# Mutating a minibinder against a Solanaceae B3 domain-containing protein

The binder covers two neighbouring surfaces of its target, a B3 domain-containing protein from Solanaceae. One is the side of a helix, with nonpolar and charged residues along it. The other is a lysine-rich group of strands, loops and short helices.

Target sequence: MEKKPEKKEKMVKNTKEDIAAALIMAGFKRTEKRREEEAKKRRNLGTKPEFGYSIDGTKLPRFPPIQNLKQIIGKCSYPFEKKMTKTDLDYDGDKFSLNIYDVKRAILPLLNEHEIGNIGTGISVKTFDQSGNCYEMIFQTYRNSIYKLYNGWKKLLKYHKLKKNGDYYAAVWMFRHKENDGLCFALM

The starting design has 68 residues and three helices: SLFAEIDEILEMLLDPGRYDEDEVLPRIEKILAFLRPRIDRSPEYRAMYERVLRTRERVRELYAEARR

All structures and outcomes here come from computation, and none from an assay. Each mutant makes two mutations in the running best, which is initially the starting design.

## Phenylalanine in place of Met12, arginine in place of Phe34

Binder Met12, in the first helix, rests on target Phe28. Binder Phe34, in the second, covers target Glu17, Ala20, Ala21 and Ile24. In terms of predicted binding, this mutant is a large step backward. Phe12 keeps Phe28 and adds target Glu32, but Arg34 retains only Ile24, and binder Arg41 loses its salt bridge to Glu17. A charged side chain probably suits this largely nonpolar patch poorly.

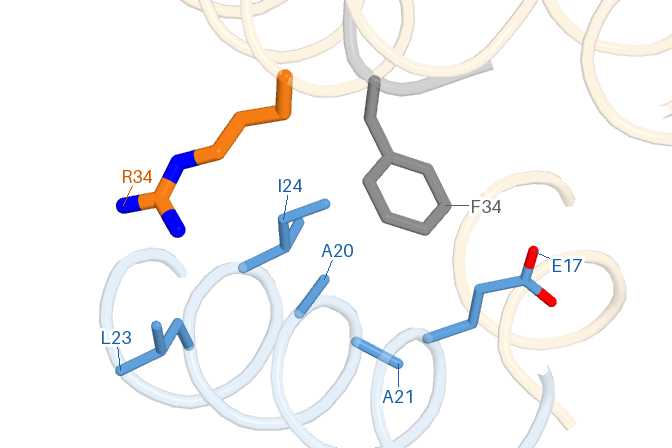
Arginine in place of Phe34 near target Glu17, Ala20, Ala21 and Ile24, with the old side chain gray, the new one orange and target residues blue. Throughout, dashed lines are the polar contacts of just the one model drawn; the discussion ignores those that don't recur across predictions.

## Tryptophan in place of Arg41, valine in place of Leu62

Binder Arg41 pairs with target Glu17, while Leu62, in the third helix, lies against target Ile146. Once these mutations are made, the modelled interaction is undermined. Val62 still reaches Ile146, but Trp41 lies on target Lys13 instead of Glu17. Giving up the charge pair may explain the decline.

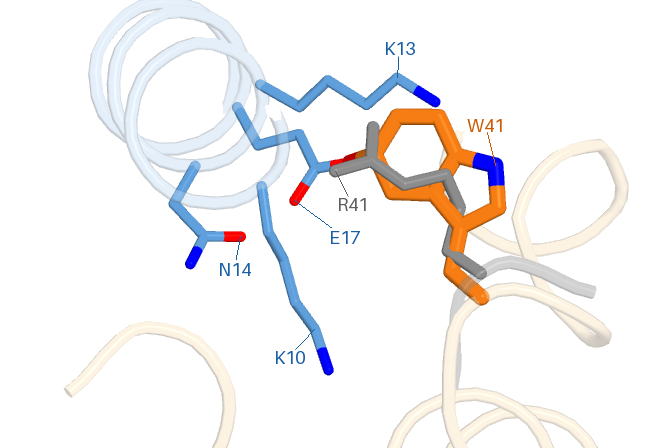
Tryptophan in place of Arg41, with target Lys13, Asn14 and Glu17.

## Tryptophan in place of Met12, glutamine in place of Asp20

Binder Met12 touches target Phe28. Asp20, in the loop after the first helix, sits against target Thr85 and Lys86 and hydrogen-bonds to the lysine's backbone. The predicted interface is much worse than that of the running best. The mutant cannot be placed reliably on the target, so no contacts are available to explain why.

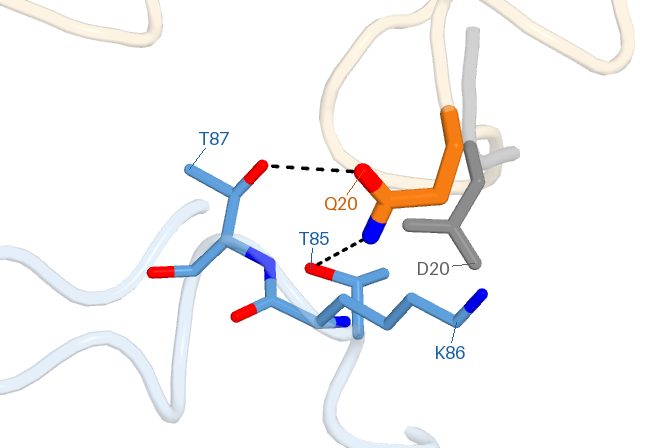
Glutamine in place of Asp20, with target Thr85, Lys86 and Thr87.

## Glutamine in place of Glu8, phenylalanine in place of Asp15

Binder Glu8 only grazes target Lys29. Asp15, in the loop, meets target Asn99 and Ile100 and hydrogen-bonds to the Ile100 backbone. This pair sharply worsens predicted binding, and the binder's position becomes uncertain. Phenylalanine's side chain cannot make that hydrogen bond, a plausible cause.

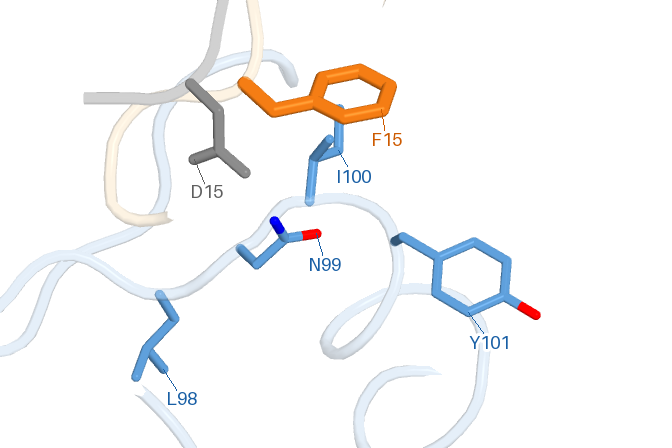
Phenylalanine in place of Asp15, with target Asn99, Ile100 and Tyr101.

## Valine in place of Ile6, isoleucine in place of Asp15

Binder Ile6, in the first helix, leans on target Met25, and Asp15 holds the backbone of target Ile100. The mutant is a major predicted setback, again without a dependable binding geometry. Both nonpolar replacements for Asp15 accompany large losses, suggesting that its small polar side chain matters.

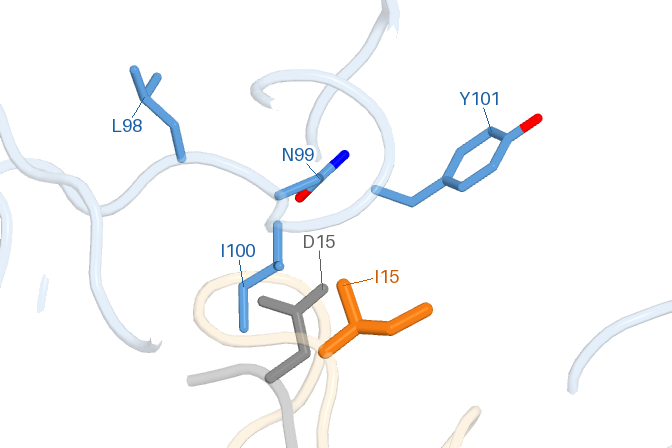
Isoleucine in place of Asp15, laid onto the earlier design's pose, with target Asn99, Ile100 and Tyr101.

## Arginine in place of Glu61, aspartate in place of Ala66

In the binder's third helix, Glu61 has no lasting target contact, and Ala66 just brushes target Thr87, Lys95, Ser97 and Ile146. In terms of predicted binding, the mutant is an improvement, and it becomes the running best. Asp66 forms a salt bridge with Lys95 and hydrogen bonds with Thr87 and Ser97, and its backbone bonds to target Lys148. Arg61 stays clear of the target. An acid plausibly suits this basic, hydroxyl-bearing site, although neither mutation is tested alone.

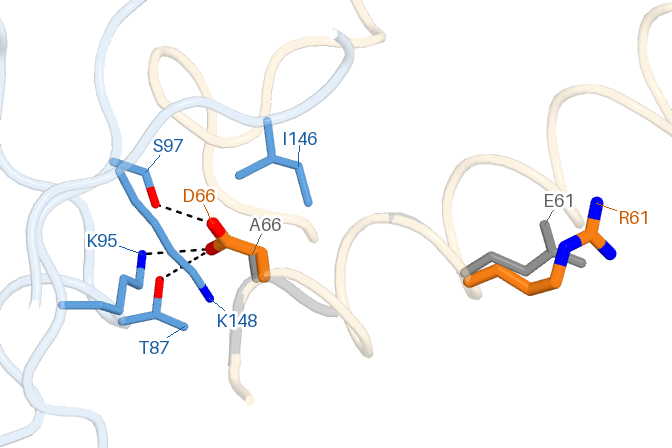
Aspartate in place of Ala66 and arginine in place of Glu61, with target Thr87, Lys95, Ser97 and Lys148.

## Glutamate in place of Asp20, glutamine in place of Arg68

Binder Asp20 contacts target Thr85 and Lys86, and the backbone of the terminal Arg68 bonds to target Lys148. With these mutations, the modelled interaction is weakened. Glu20 keeps the aspartate's contacts, while Gln68 only skims target Gly93 and Lys148. A looser binder terminus may contribute.

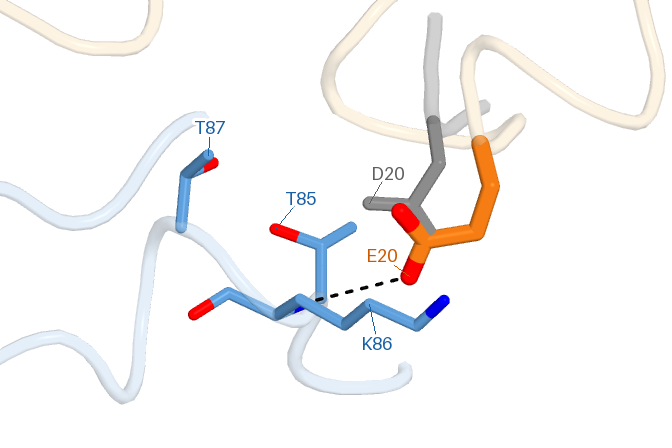
Glutamate in place of Asp20, with target Thr85, Lys86 and Thr87.

## Arginine in place of Leu62, glutamine in place of Arg68

Binder Leu62 rests on target Ile146, and Arg68 bonds to target Lys148 through its backbone. The predicted interface is far poorer than that of the running best. Gln68 keeps the bond this time, so glutamine need not break it. Arg62 still touches Ile146, but binder Glu65 slips off that residue and pairs with target Arg143. Positive charge may be unwelcome on this nonpolar spot.

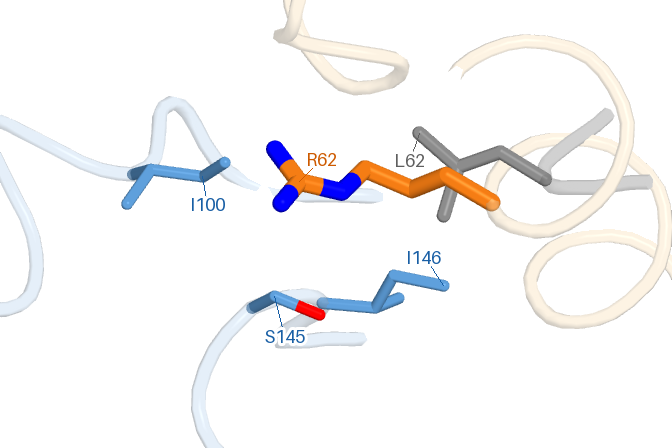
Arginine in place of Leu62, with target Ile100, Ser145 and Ile146.

## Leucine in place of Tyr19, isoleucine in place of Glu65

Binder Tyr19, in the loop, lies against target Glu32 and Arg35 and hydrogen-bonds to Glu32. Glu65, in the third helix, lies on target Tyr142 and Ile146. Together the mutations greatly reduce predicted binding. Ile65 keeps both neighbours, whereas Leu19 hardly reaches the target. Leucine lacks tyrosine's length and hydroxyl, which probably matters between these charged residues.

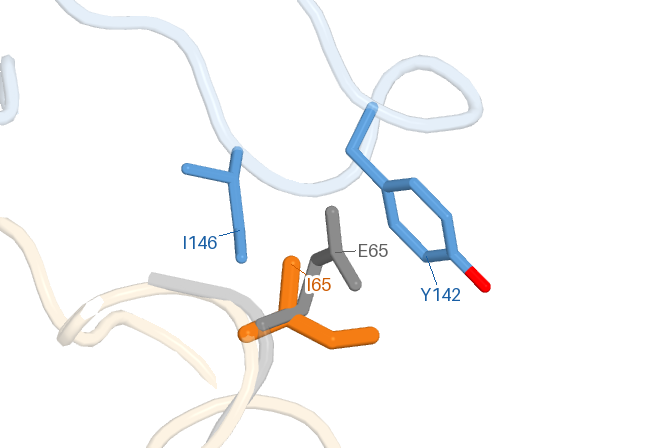
Isoleucine in place of Glu65, with target Tyr142 and Ile146.

## Histidine in place of Arg27, valine in place of Thr55

Binder Arg27, in the second helix, lies against target Phe28, while Thr55, in the third, has no persistent target contact. The mutant is a predicted improvement and becomes the running best. His27 stays on Phe28, Val55 remains away from the target, and binder Pro16 now touches target Ile146. A ring may sit better on Phe28, but the contacts do not clearly explain the gain.

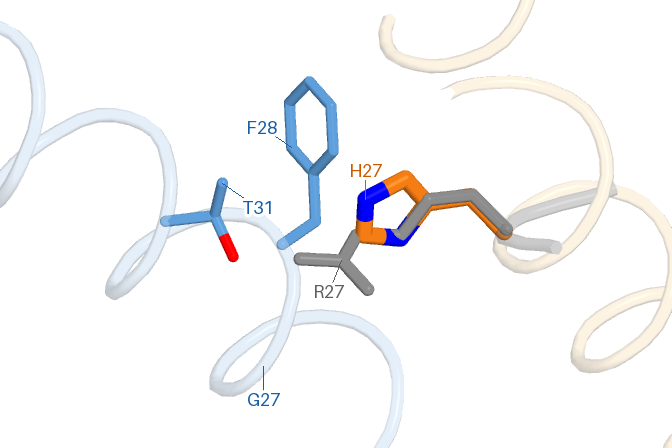
Histidine in place of Arg27, with target Gly27, Phe28 and Thr31.

## Glutamate in place of Leu13, lysine in place of Arg18

Binder Leu13, in the first helix, covers target Phe28. Arg18, in the loop, forms a salt bridge with target Glu32, and its backbone bonds to target Arg35, whose like charge is close by. For predicted binding, this is a long step backward. Glu13 leaves Phe28, and Lys18 keeps only the backbone bond. Losing either the hydrophobic cover or the charge pair could be responsible.

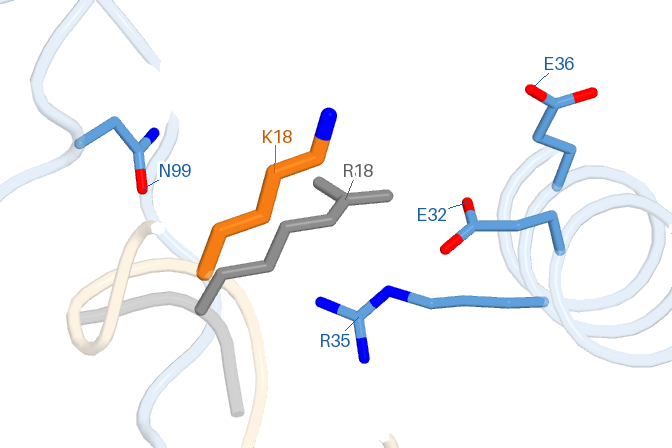
Lysine in place of Arg18, with target Glu32, Arg35 and Glu36.

## Tyrosine in place of Ile6, threonine in place of Gly17

Binder Ile6 touches target Met25, and the backbone of Gly17, in the loop, bonds to target Lys82. Once both are replaced, the modelled interaction is severely undermined. Tyr6 adds contacts with target Ala21 and Ala22, and Thr17 meets target Ser97, Leu98 and Asn99. However, the Lys82 bond disappears, as does the bond from binder Asp15 to target Ile100. A side chain at position 17 may push the loop out of place.

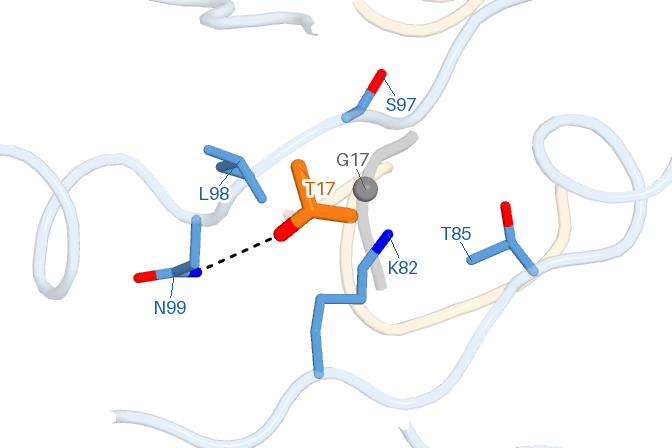
Threonine in place of Gly17, with target Lys82, Ser97, Leu98 and Asn99.

## Asparagine in place of Asp20, glutamate in place of Asp22

Binder Asp20 bonds to the backbone of target Lys86, and Asp22, in the second helix, pairs with that lysine's charge. The predicted interface is about equal to that of the running best, which stays unchanged. Asn20 keeps the hydrogen bond and Glu22 the salt bridge, suggesting that position 20 can do without a charge.

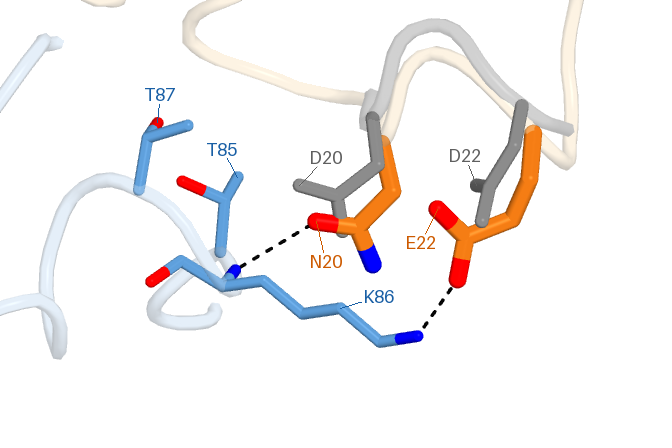
Asparagine in place of Asp20 and glutamate in place of Asp22, with target Thr85, Lys86 and Thr87.

## Tyrosine in place of His27, alanine in place of Asp66

Binder His27 rests on target Phe28, and Asp66 contacts target Lys95, Ser97, Ile146 and Lys148. This pair leaves predicted binding roughly where it is and is not carried forward. Ala66 gives up the aspartate's polar bonds, while Tyr27 keeps Phe28 and hydrogen-bonds to target Thr31 and the backbone of target Gly27. Either the effects offset each other, or Asp66 matters less than its contacts suggest.

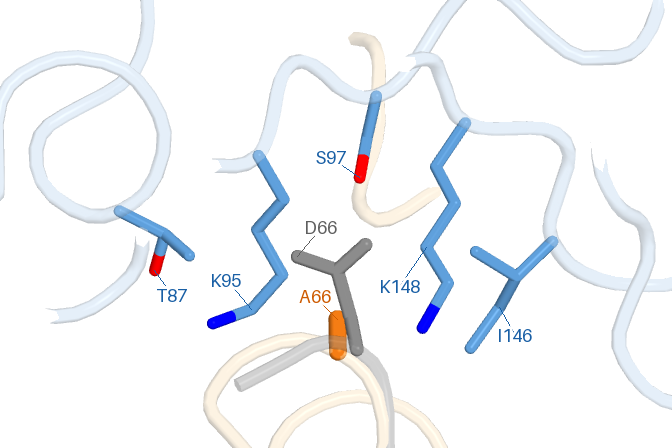
Alanine in place of Asp66, with target Thr87, Lys95, Ser97 and Ile146.

## Leucine in place of Tyr19, glutamine in place of Glu65

Binder Tyr19 engages target Glu32 and Arg35, and Glu65 lies on target Tyr142 and Ile146. The mutant is a large predicted setback. Gln65 keeps both contacts, while Leu19 again makes only glancing ones. The repeat points toward the loss of tyrosine, though both leucine mutants also remove the charge of Glu65.

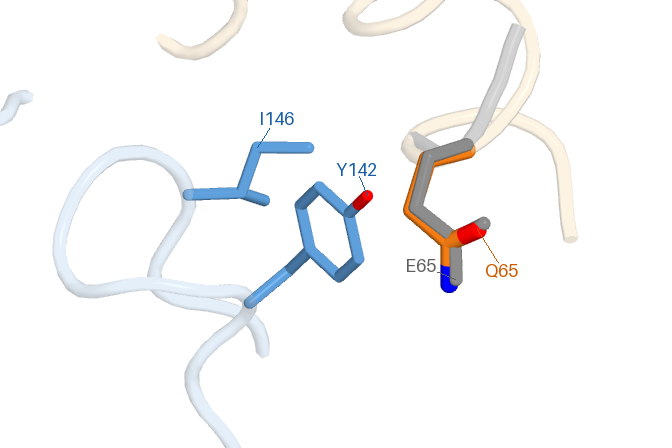
Glutamine in place of Glu65, with target Tyr142 and Ile146.

## Phenylalanine in place of Arg18, tyrosine in place of Asp66

Binder Arg18 pairs with target Glu32, and Asp66 with target Lys95. In terms of predicted binding, the mutant falls far behind the running best. No trustworthy arrangement of the complex emerges. Neither aromatic residue can form a salt bridge, which is one possible reason.

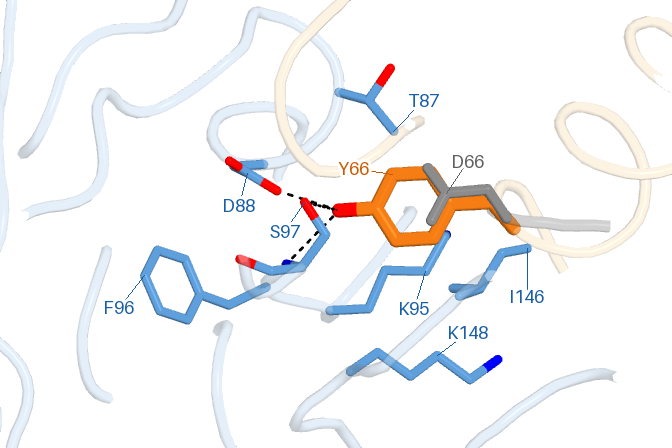
Tyrosine in place of Asp66, with target Thr87, Lys95, Ser97 and Ile146.

## Isoleucine in place of Leu62, tyrosine in place of Asp66

Binder Leu62 touches target Ile146, and Asp66 bonds to target Lys95 and Ser97. With these mutations, the modelled interaction is greatly weakened. Ile62 keeps Ile146, and Tyr66 spreads across the site, hydrogen-bonding to target Asp88 and Ser97. Yet the salt bridge goes, and binder Glu65 and Arg67 lose contacts. Since the alanine mutant holds level without that bridge, tyrosine's bulk is a reasonable suspect.

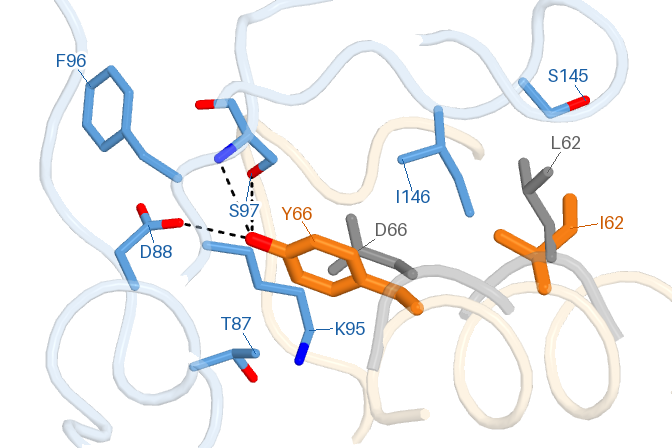
Tyrosine in place of Asp66 and isoleucine in place of Leu62, with target Asp88, Lys95, Ser97 and Ile146.

## Histidine in place of Tyr19, tryptophan in place of Phe34

Binder Tyr19 meets target Glu32 and Arg35, and Phe34 covers target Ala20, Ala21 and Ile24. The predicted interface is worse than that of the running best. His19 keeps a hydrogen bond to Glu32 but trades Arg35 for target Phe28. Trp34 leaves the nonpolar patch for target Glu17, perhaps because the larger ring fits poorly.

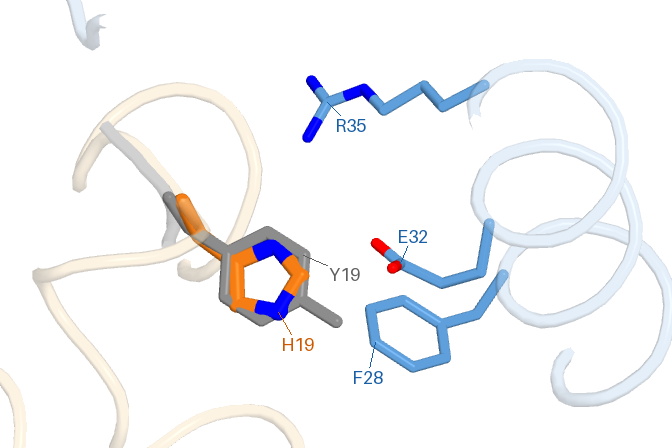
Histidine in place of Tyr19, with target Phe28, Glu32 and Arg35.

## The best design overall

The best design carries histidine in place of Arg27, valine in place of Thr55, arginine in place of Glu61 and aspartate in place of Ala66. It is predicted to bind far better than the starting design, with a confidently modelled interface.

Final sequence: SLFAEIDEILEMLLDPGRYDEDEVLPHIEKILAFLRPRIDRSPEYRAMYERVLRVRERVRRLYAEDRR

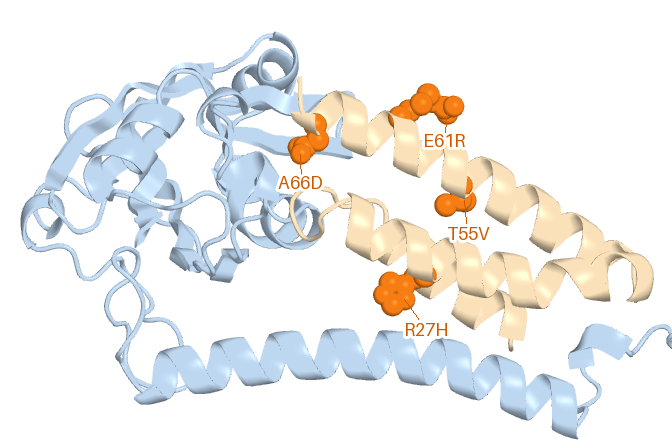
The whole final complex, with the target pale blue, the binder pale orange and side chains that differ from the start as orange spheres.

## What this target wants from a binder

Because the mutations come in pairs, preferences at single positions are inferences. Along the target helix, the predictions favor nonpolar cover: binder Leu2, Ile6, Ile9, Met12 and Leu13 over target Ala21, Met25 and Phe28, and binder Phe34 over target Ala20, Ala21 and Ile24. A ring at binder position 27 appears to suit target Phe28, and binder Arg38 and Arg41 complement target Glu17.

In the binder's loop, the predictions favor Asp15 at the backbone of target Ile100, glycine at 17, and Arg18 and Tyr19 facing target Glu32. Position 20 takes aspartate or asparagine, with an acid at 22 for target Lys86. In the binder's third helix, they favor Leu62 against target Ile146 and a small residue at 66, where aspartate can pair with target Lys95.

The predictions argue against charges at binder positions 13, 34 and 62, nonpolar replacements at 15 and 19, and large rings at 12, 41 and 66. Extra contacts do not ensure better predicted binding, particularly when they come at the cost of the loop's existing hydrogen bonds.